# Mutating an antibody Fv against an Ig-like domain-containing protein

The target is an Ig-like domain-containing protein from Gammaproteobacteria.

Target sequence: MNNHATRYGLWVLALSALSQPAQASTWQICRMDVRITEVVKRPYPQLQAQILKITPASATVECPEVGTTLTFTPETTDYQAPLPRRQWPGKGQSVRVDYRYLDGICKGDGNDYACRIKHYPLVDR

Starting Fv, numbered sequentially along each chain: VH: EVKLEESGGGLVQPGGSMKLSCVASGFTFGDYQMNWVRQSPEKGLDWVAEIDDDDDEVVTHYAESVKGRFTISRDDSKNSVYLQMNNLRPEDTGIYYCTPLQPGLDYWGQGTLVTVSA VL: DVVMTQTPLSLPVSLGDQASISCRSSQSALYSDGDNYLHWFLQKPGQSPKLLIYKAFNRLSGVPERFSGSGSGTDFTLKISRVEAEDLGVYFCSQAHGNSHTFGGGTKLEIK

All structures and outcomes here are computed predictions, and none has been confirmed by experiment.

## Light-chain Ala96Gly

Light-chain Ala96, in CDR-L3, rests against target Tyr44, and the mutation removes its methyl group. Predicted affinity rises sharply, and this design becomes the running best.

Gly96 only grazes target Pro43, and the binder shifts its pose. Light-chain Phe57 leaves target Arg116, and light-chain Gly98 loses a backbone hydrogen bond to target Arg42. These losses do not explain the gain, but a smaller, more flexible residue may let the Fv settle better around Tyr44.

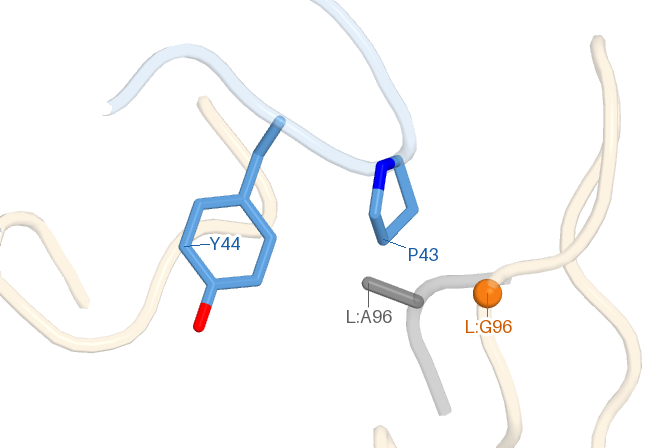
Light-chain Ala96Gly beside target Pro43 and Tyr44, with the old side chain gray, the new residue orange and the target blue. The close-ups each come from a single predicted structure, whose polar contacts are dashed; the description keeps to bonds found in a majority of the models.

## Light-chain Asn58Leu and Arg59Lys

In CDR-L2, light-chain Asn58 brushes target Lys118, while Arg59 has no stable target contact. The pair is predicted to be very harmful and is dropped.

The binder can no longer be placed reliably. Leucine may suit the charged surroundings poorly, but the two effects cannot be separated.

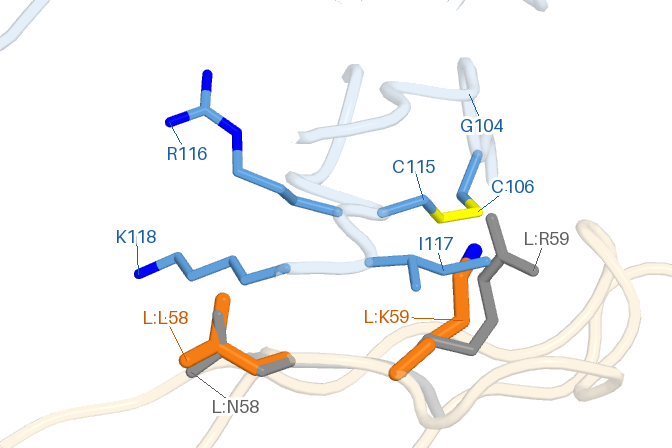
Light-chain Asn58Leu and Arg59Lys, overlaid on the earlier pose near target Cys115, Arg116, Ile117 and Lys118.

## Light-chain His97Asn

Light-chain His97, in CDR-L3, makes only glancing contact with target Pro43. Asparagine here is predicted to impair binding severely, so histidine stays.

No dependable binding pose emerges. So slight a contact hardly explains this, which suggests that histidine helps shape its own loop.

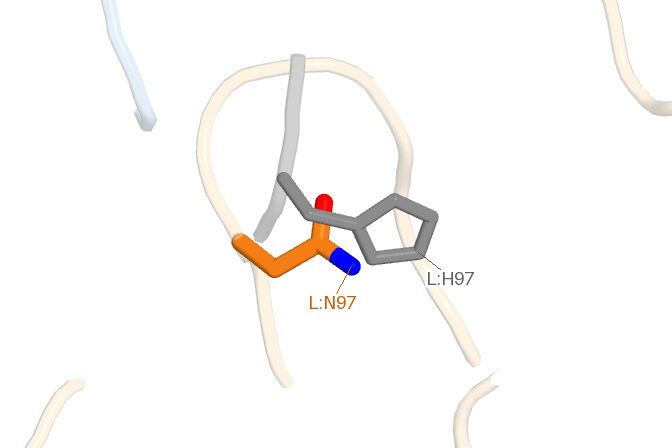
Light-chain His97Asn, with no target residue near enough to draw.

## Heavy-chain Asp31Arg and light-chain Asp35Asn

Heavy-chain Asp31, in CDR-H1, lies against target Pro84 and forms a salt bridge with target Arg86. Light-chain Asp35, in CDR-L1, has no persistent partner in the running best. Predicted affinity falls steeply, and both aspartates are retained.

The modelled complex is too uncertain to yield contacts. Replacing a salt bridge with two facing positive charges is a likely cause, although the light-chain mutation may contribute.

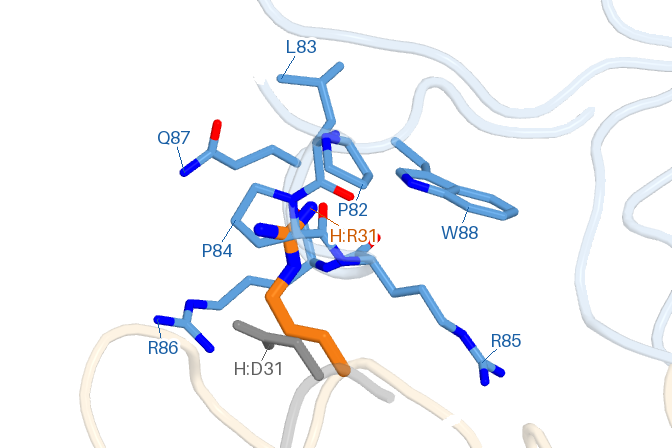
Heavy-chain Asp31Arg, overlaid on the earlier pose near target Pro84, Arg85 and Arg86.

## Light-chain Lys55Met and Arg59Phe

Two positive CDR-L2 residues, neither in steady contact with the target, become hydrophobic. The design is computed to be strongly unfavorable, and the running best stands.

Its placement on the target is uncertain, and direct contacts offer no explanation. The original residues may support the conformation of the loop.

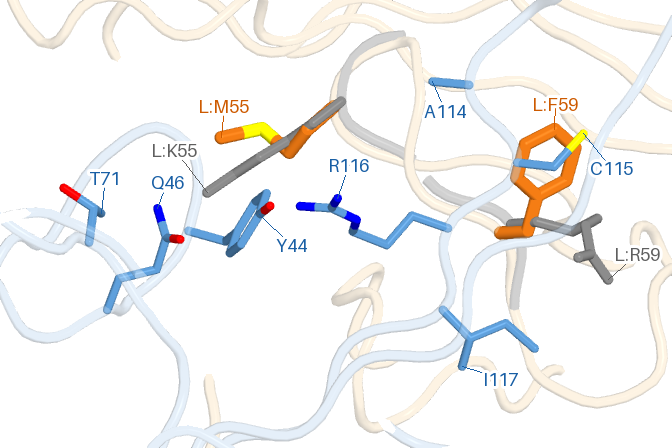
Light-chain Lys55Met and Arg59Phe, overlaid on the earlier pose with target Tyr44, Gln46 and Arg116.

## Heavy-chain Gln33Asn and light-chain Gly98Lys

Heavy-chain Gln33, in CDR-H1, sits against target Pro45, and light-chain Gly98, in CDR-L3, just reaches target Arg42. Together the mutations are predicted to improve binding, and both enter the running best.

The shorter Asn33 only skims target Lys41 and Pro45. Lys98 hydrogen-bonds to target Arg42 through its backbone, while light-chain Asn99 loses its bond to that arginine. Heavy-chain Asp53 and Asp55 gain salt bridges to target Lys41. Better charge pairing may explain the gain, though neither mutation can be credited alone.

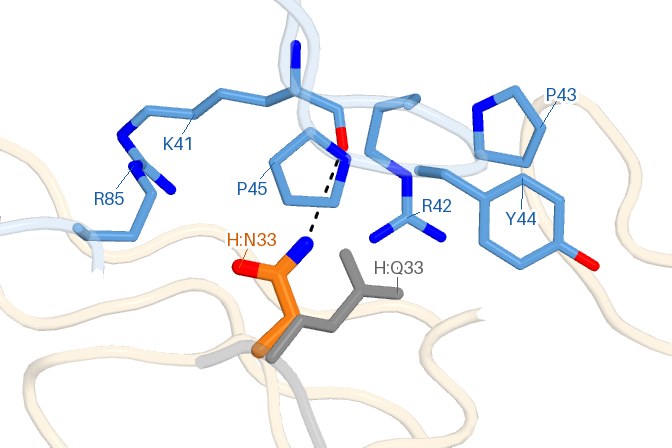
Heavy-chain Gln33Asn among target Lys41, Arg42, Pro45 and Arg85.

## Heavy-chain Asn33Met and light-chain His39Trp

Heavy-chain Asn33 lightly touches target Lys41 and Pro45, and light-chain His39, in CDR-L1, hydrogen-bonds to target Tyr44. Enlarging both is predicted to be very harmful, and neither mutation is kept.

There is no trustworthy pose to inspect. Tryptophan plausibly crowds Tyr44 and breaks the hydrogen bond, and methionine may also fit poorly.

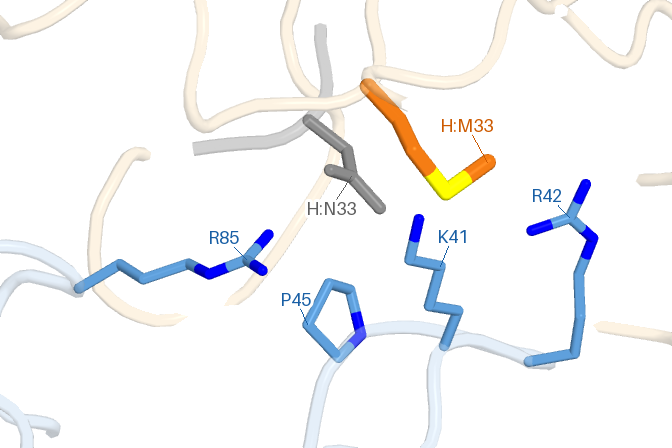
Heavy-chain Asn33Met with target Lys41, Arg42, Pro45 and Arg85.

## Light-chain Tyr31Leu

Light-chain Tyr31, in CDR-L1, leans on target Pro43. With leucine in its place, predicted affinity rises, giving a new running best.

Leu31 contacts both target Pro43 and Tyr44, so a compact, branched side chain probably fits these rings better. Elsewhere, heavy-chain Asp54 replaces Asp55 in a salt bridge to target Lys41, and light-chain Thr77 meets target Gly108.

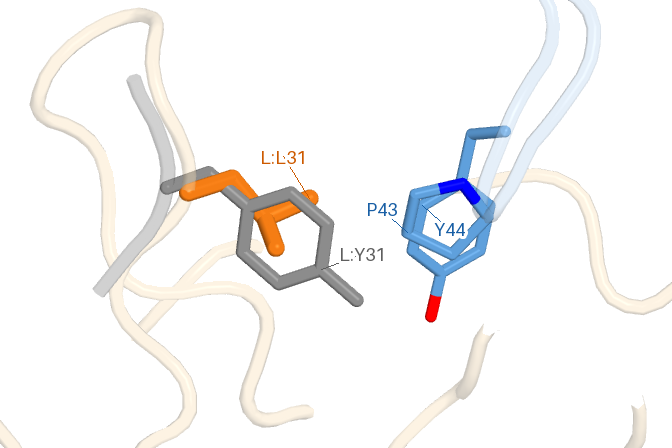
Light-chain Tyr31Leu beside target Pro43 and Tyr44.

## Heavy-chain Asp52Gly and light-chain Phe57Met

Heavy-chain Asp52, in CDR-H2, forms a salt bridge with target Arg42. Light-chain Phe57, in CDR-L2, covers target Cys106 and Cys115. The design is computed to be unfavorable and is set aside.

Gly52 makes no lasting contact, and Met57 touches target Cys115 and Ile117 but leaves Cys106. Light-chain Leu31 also slips off target Tyr44. Losing the salt bridge, the flat ring or both probably outweighs a new backbone hydrogen bond from light-chain Gly71 to target Tyr113.

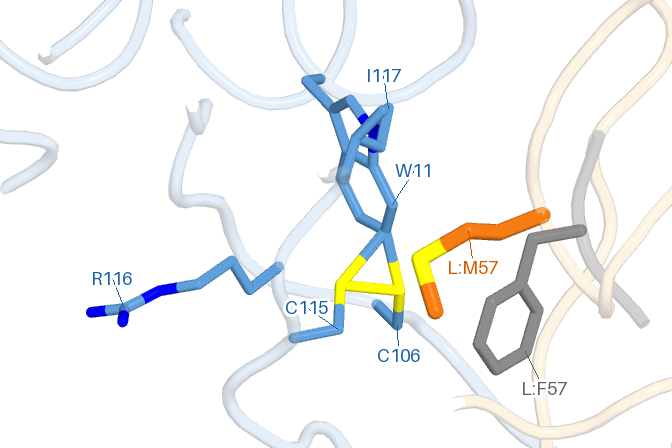
Light-chain Phe57Met near target Cys106, Cys115 and Ile117.

## Light-chain Gly96Ser and His97Leu

In the running best, the backbone of light-chain Gly96 hydrogen-bonds to target Tyr44, and His97 grazes target Arg42 and Pro43. Predicted affinity falls sharply, so both residues stay.

Ser96 presses against Pro43 and Tyr44 without that bond, and Leu97 only brushes Pro43. Heavy-chain Asp31 loses its contact with target Pro84 and its backbone bond to target Arg85. The result fits a preference for glycine at position 96, but replacing His97 could also account for it, as His97Asn suggests.

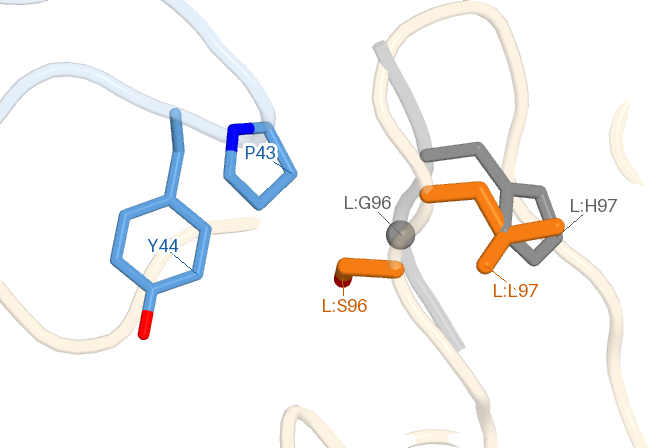
Light-chain Gly96Ser and His97Leu beside target Pro43 and Tyr44.

## Heavy-chain Phe29Leu and light-chain Phe57Tyr

Heavy-chain Phe29, in CDR-H1, has no regular target contact, while light-chain Phe57 lies over target Cys106 and Cys115. The pair is predicted to be helpful and is carried forward.

Leu29 remains out of contact, and Tyr57 covers the same cysteines. Heavy-chain Asp54 loses its salt bridge to target Lys41, and light-chain Thr77 leaves target Gly108. The contacts do not explain the gain, which could come from the added hydroxyl or from repacking beneath CDR-H1.

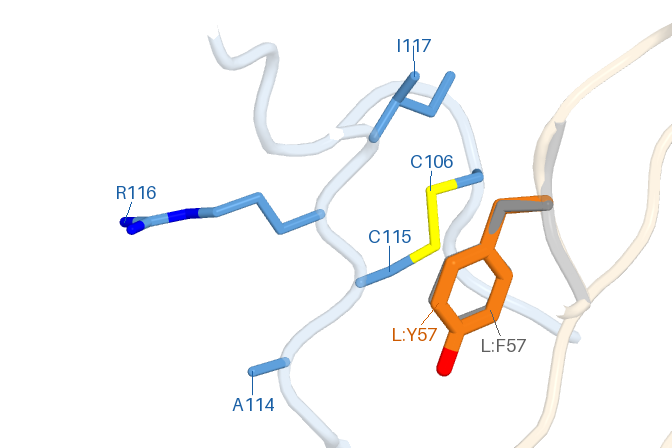
Light-chain Phe57Tyr with target Cys106, Cys115 and Arg116.

## Heavy-chain Asp56Tyr and light-chain Lys98Leu

Heavy-chain Asp56, in CDR-H2, has no steady target partner, and light-chain Lys98 bonds to target Arg42 through its backbone. The mutations are predicted to be harmless but bring no gain, so the running best is unchanged.

Leu98 keeps the hydrogen bond and adds packing against Arg42, while heavy-chain Thr28 loses touch with target Arg86. The backbone at position 98 seems to matter more than the charge.

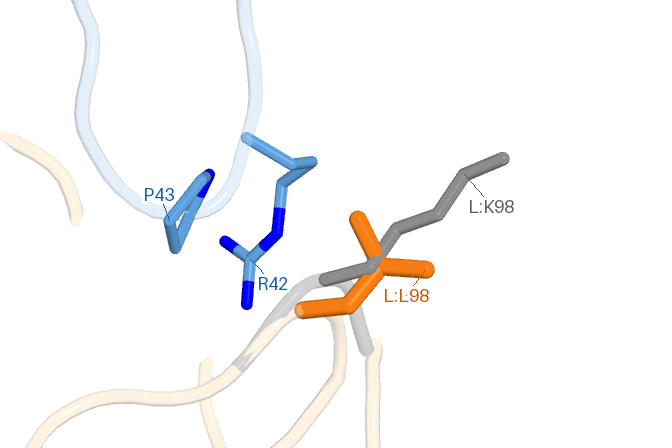
Light-chain Lys98Leu beside target Arg42 and Pro43.

## Heavy-chain Gly104Arg and light-chain Tyr57Arg

Heavy-chain Gly104, in CDR-H3, skims target Gln80 and Pro82, and light-chain Tyr57 rests on the two target cysteines. The arginines are predicted to impair binding and are not adopted.

Arg104 forms a salt bridge with target Glu75, bonds to the backbone of target Gln80 and contacts target Ala81 and Pro82. Arg57 leaves the cysteines for target Tyr113, and heavy-chain Tyr32 loses target Pro84. The new polar contacts apparently do not repay the lost packing, though either mutation could be responsible.

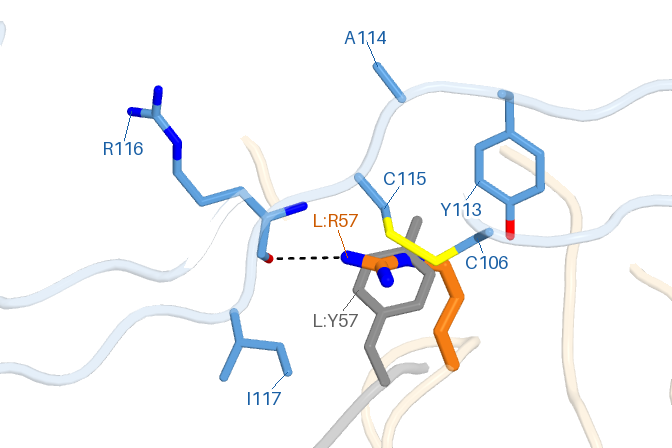
Light-chain Tyr57Arg near target Cys106, Tyr113 and Cys115.

## Heavy-chain Met34Ala

Heavy-chain Met34, in CDR-H1, makes no sustained contact with the target. With alanine, predicted affinity is essentially unchanged, and methionine is retained.

Ala34 is likewise out of contact, which probably explains the tolerance. Light-chain Ser70 picks up a contact with target Lys107, to no evident benefit.

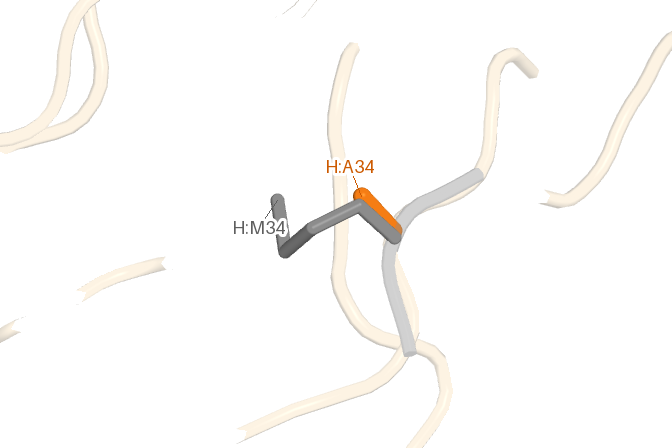
Heavy-chain Met34Ala, with no target residue close enough to show.

## Heavy-chain Asp31Tyr and Leu105Phe

Heavy-chain Asp31 touches target Pro84, hydrogen-bonds to the backbones of target Arg85 and Arg86, and pairs with the charge of Arg86. Heavy-chain Leu105, in CDR-H3, sits against target Pro82. The design is computed to be strongly unfavorable and is discarded.

Tyr31 lies along both arginines and bonds to Arg85 through its backbone, but the salt bridge is gone. Phe105 has no stable contact, and heavy-chain Thr28 and Tyr32 lose target Arg86 and Pro84, respectively. Both designs that replace Asp31 fare badly, suggesting that its charge matters, although each includes a second mutation.

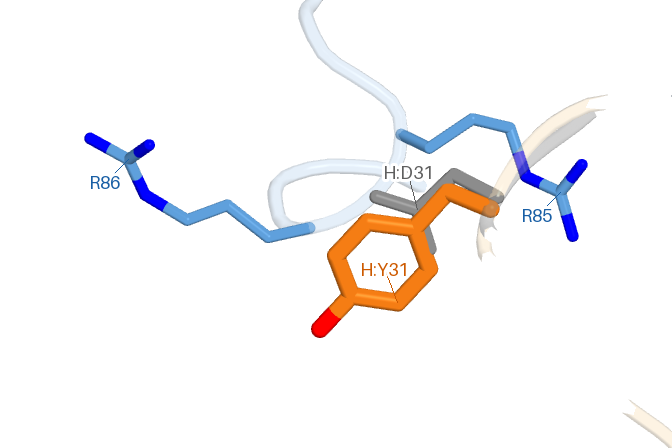
Heavy-chain Asp31Tyr beside target Arg85 and Arg86, with the old binder overlaid on the new pose.

## The final design

The best design overall is the one reached with heavy-chain Phe29Leu and light-chain Phe57Tyr. It also carries heavy-chain Gln33Asn and light-chain Tyr31Leu, Ala96Gly and Gly98Lys. Its complex is modelled with confidence, and its predicted affinity is far above that of the starting Fv.

Final Fv: VH: EVKLEESGGGLVQPGGSMKLSCVASGFTLGDYNMNWVRQSPEKGLDWVAEIDDDDDEVVTHYAESVKGRFTISRDDSKNSVYLQMNNLRPEDTGIYYCTPLQPGLDYWGQGTLVTVSA VL: DVVMTQTPLSLPVSLGDQASISCRSSQSALLSDGDNYLHWFLQKPGQSPKLLIYKAYNRLSGVPERFSGSGSGTDFTLKISRVEAEDLGVYFCSQGHKNSHTFGGGTKLEIK

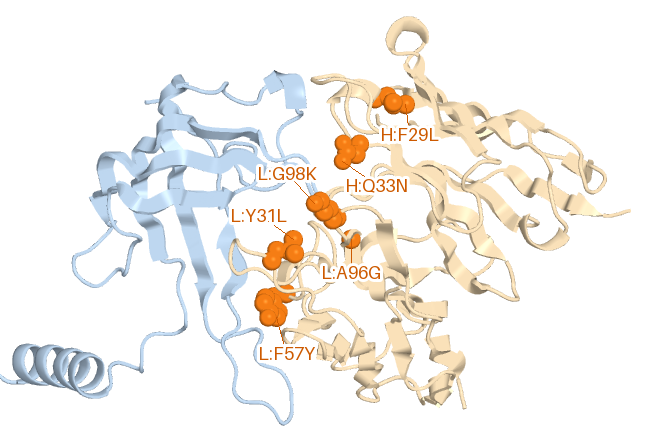
The final complex, with the target pale blue, the binder pale orange and the side chains that differ from the start as orange spheres.

## What the predictions favor for this target

Around target Pro43 and Tyr44, the predictions favor a close, uncrowded fit. Glycine at light-chain 96 and leucine at light-chain 31 are the only gains traced to single mutations. Light-chain Tyr37 and His39 and heavy-chain Pro103 complete the surroundings of Tyr44.

The target's positive residues are best met by acidic heavy-chain side chains. Asp31 pairs with target Arg86, Glu50 and Asp52 with target Arg42, Asp53 with target Lys41 and Arg85, and Asp55 with target Arg85. An aromatic ring at light-chain 57 appears to suit target Cys106 and Cys115, as leucine at heavy-chain 105 suits target Pro82. These preferences are inferred from contacts and paired mutations.

Heavy-chain 34 and 56 and light-chain 98 tolerate the mutations tried. The predictions argue against added bulk at light-chain 39 or 96, removing the acids at heavy-chain 31 or 52, and losing the ring at light-chain 57. They also favor preserving light-chain His97 and, less certainly, light-chain Lys55, Asn58 and Arg59, even though these residues make little direct contact with the target.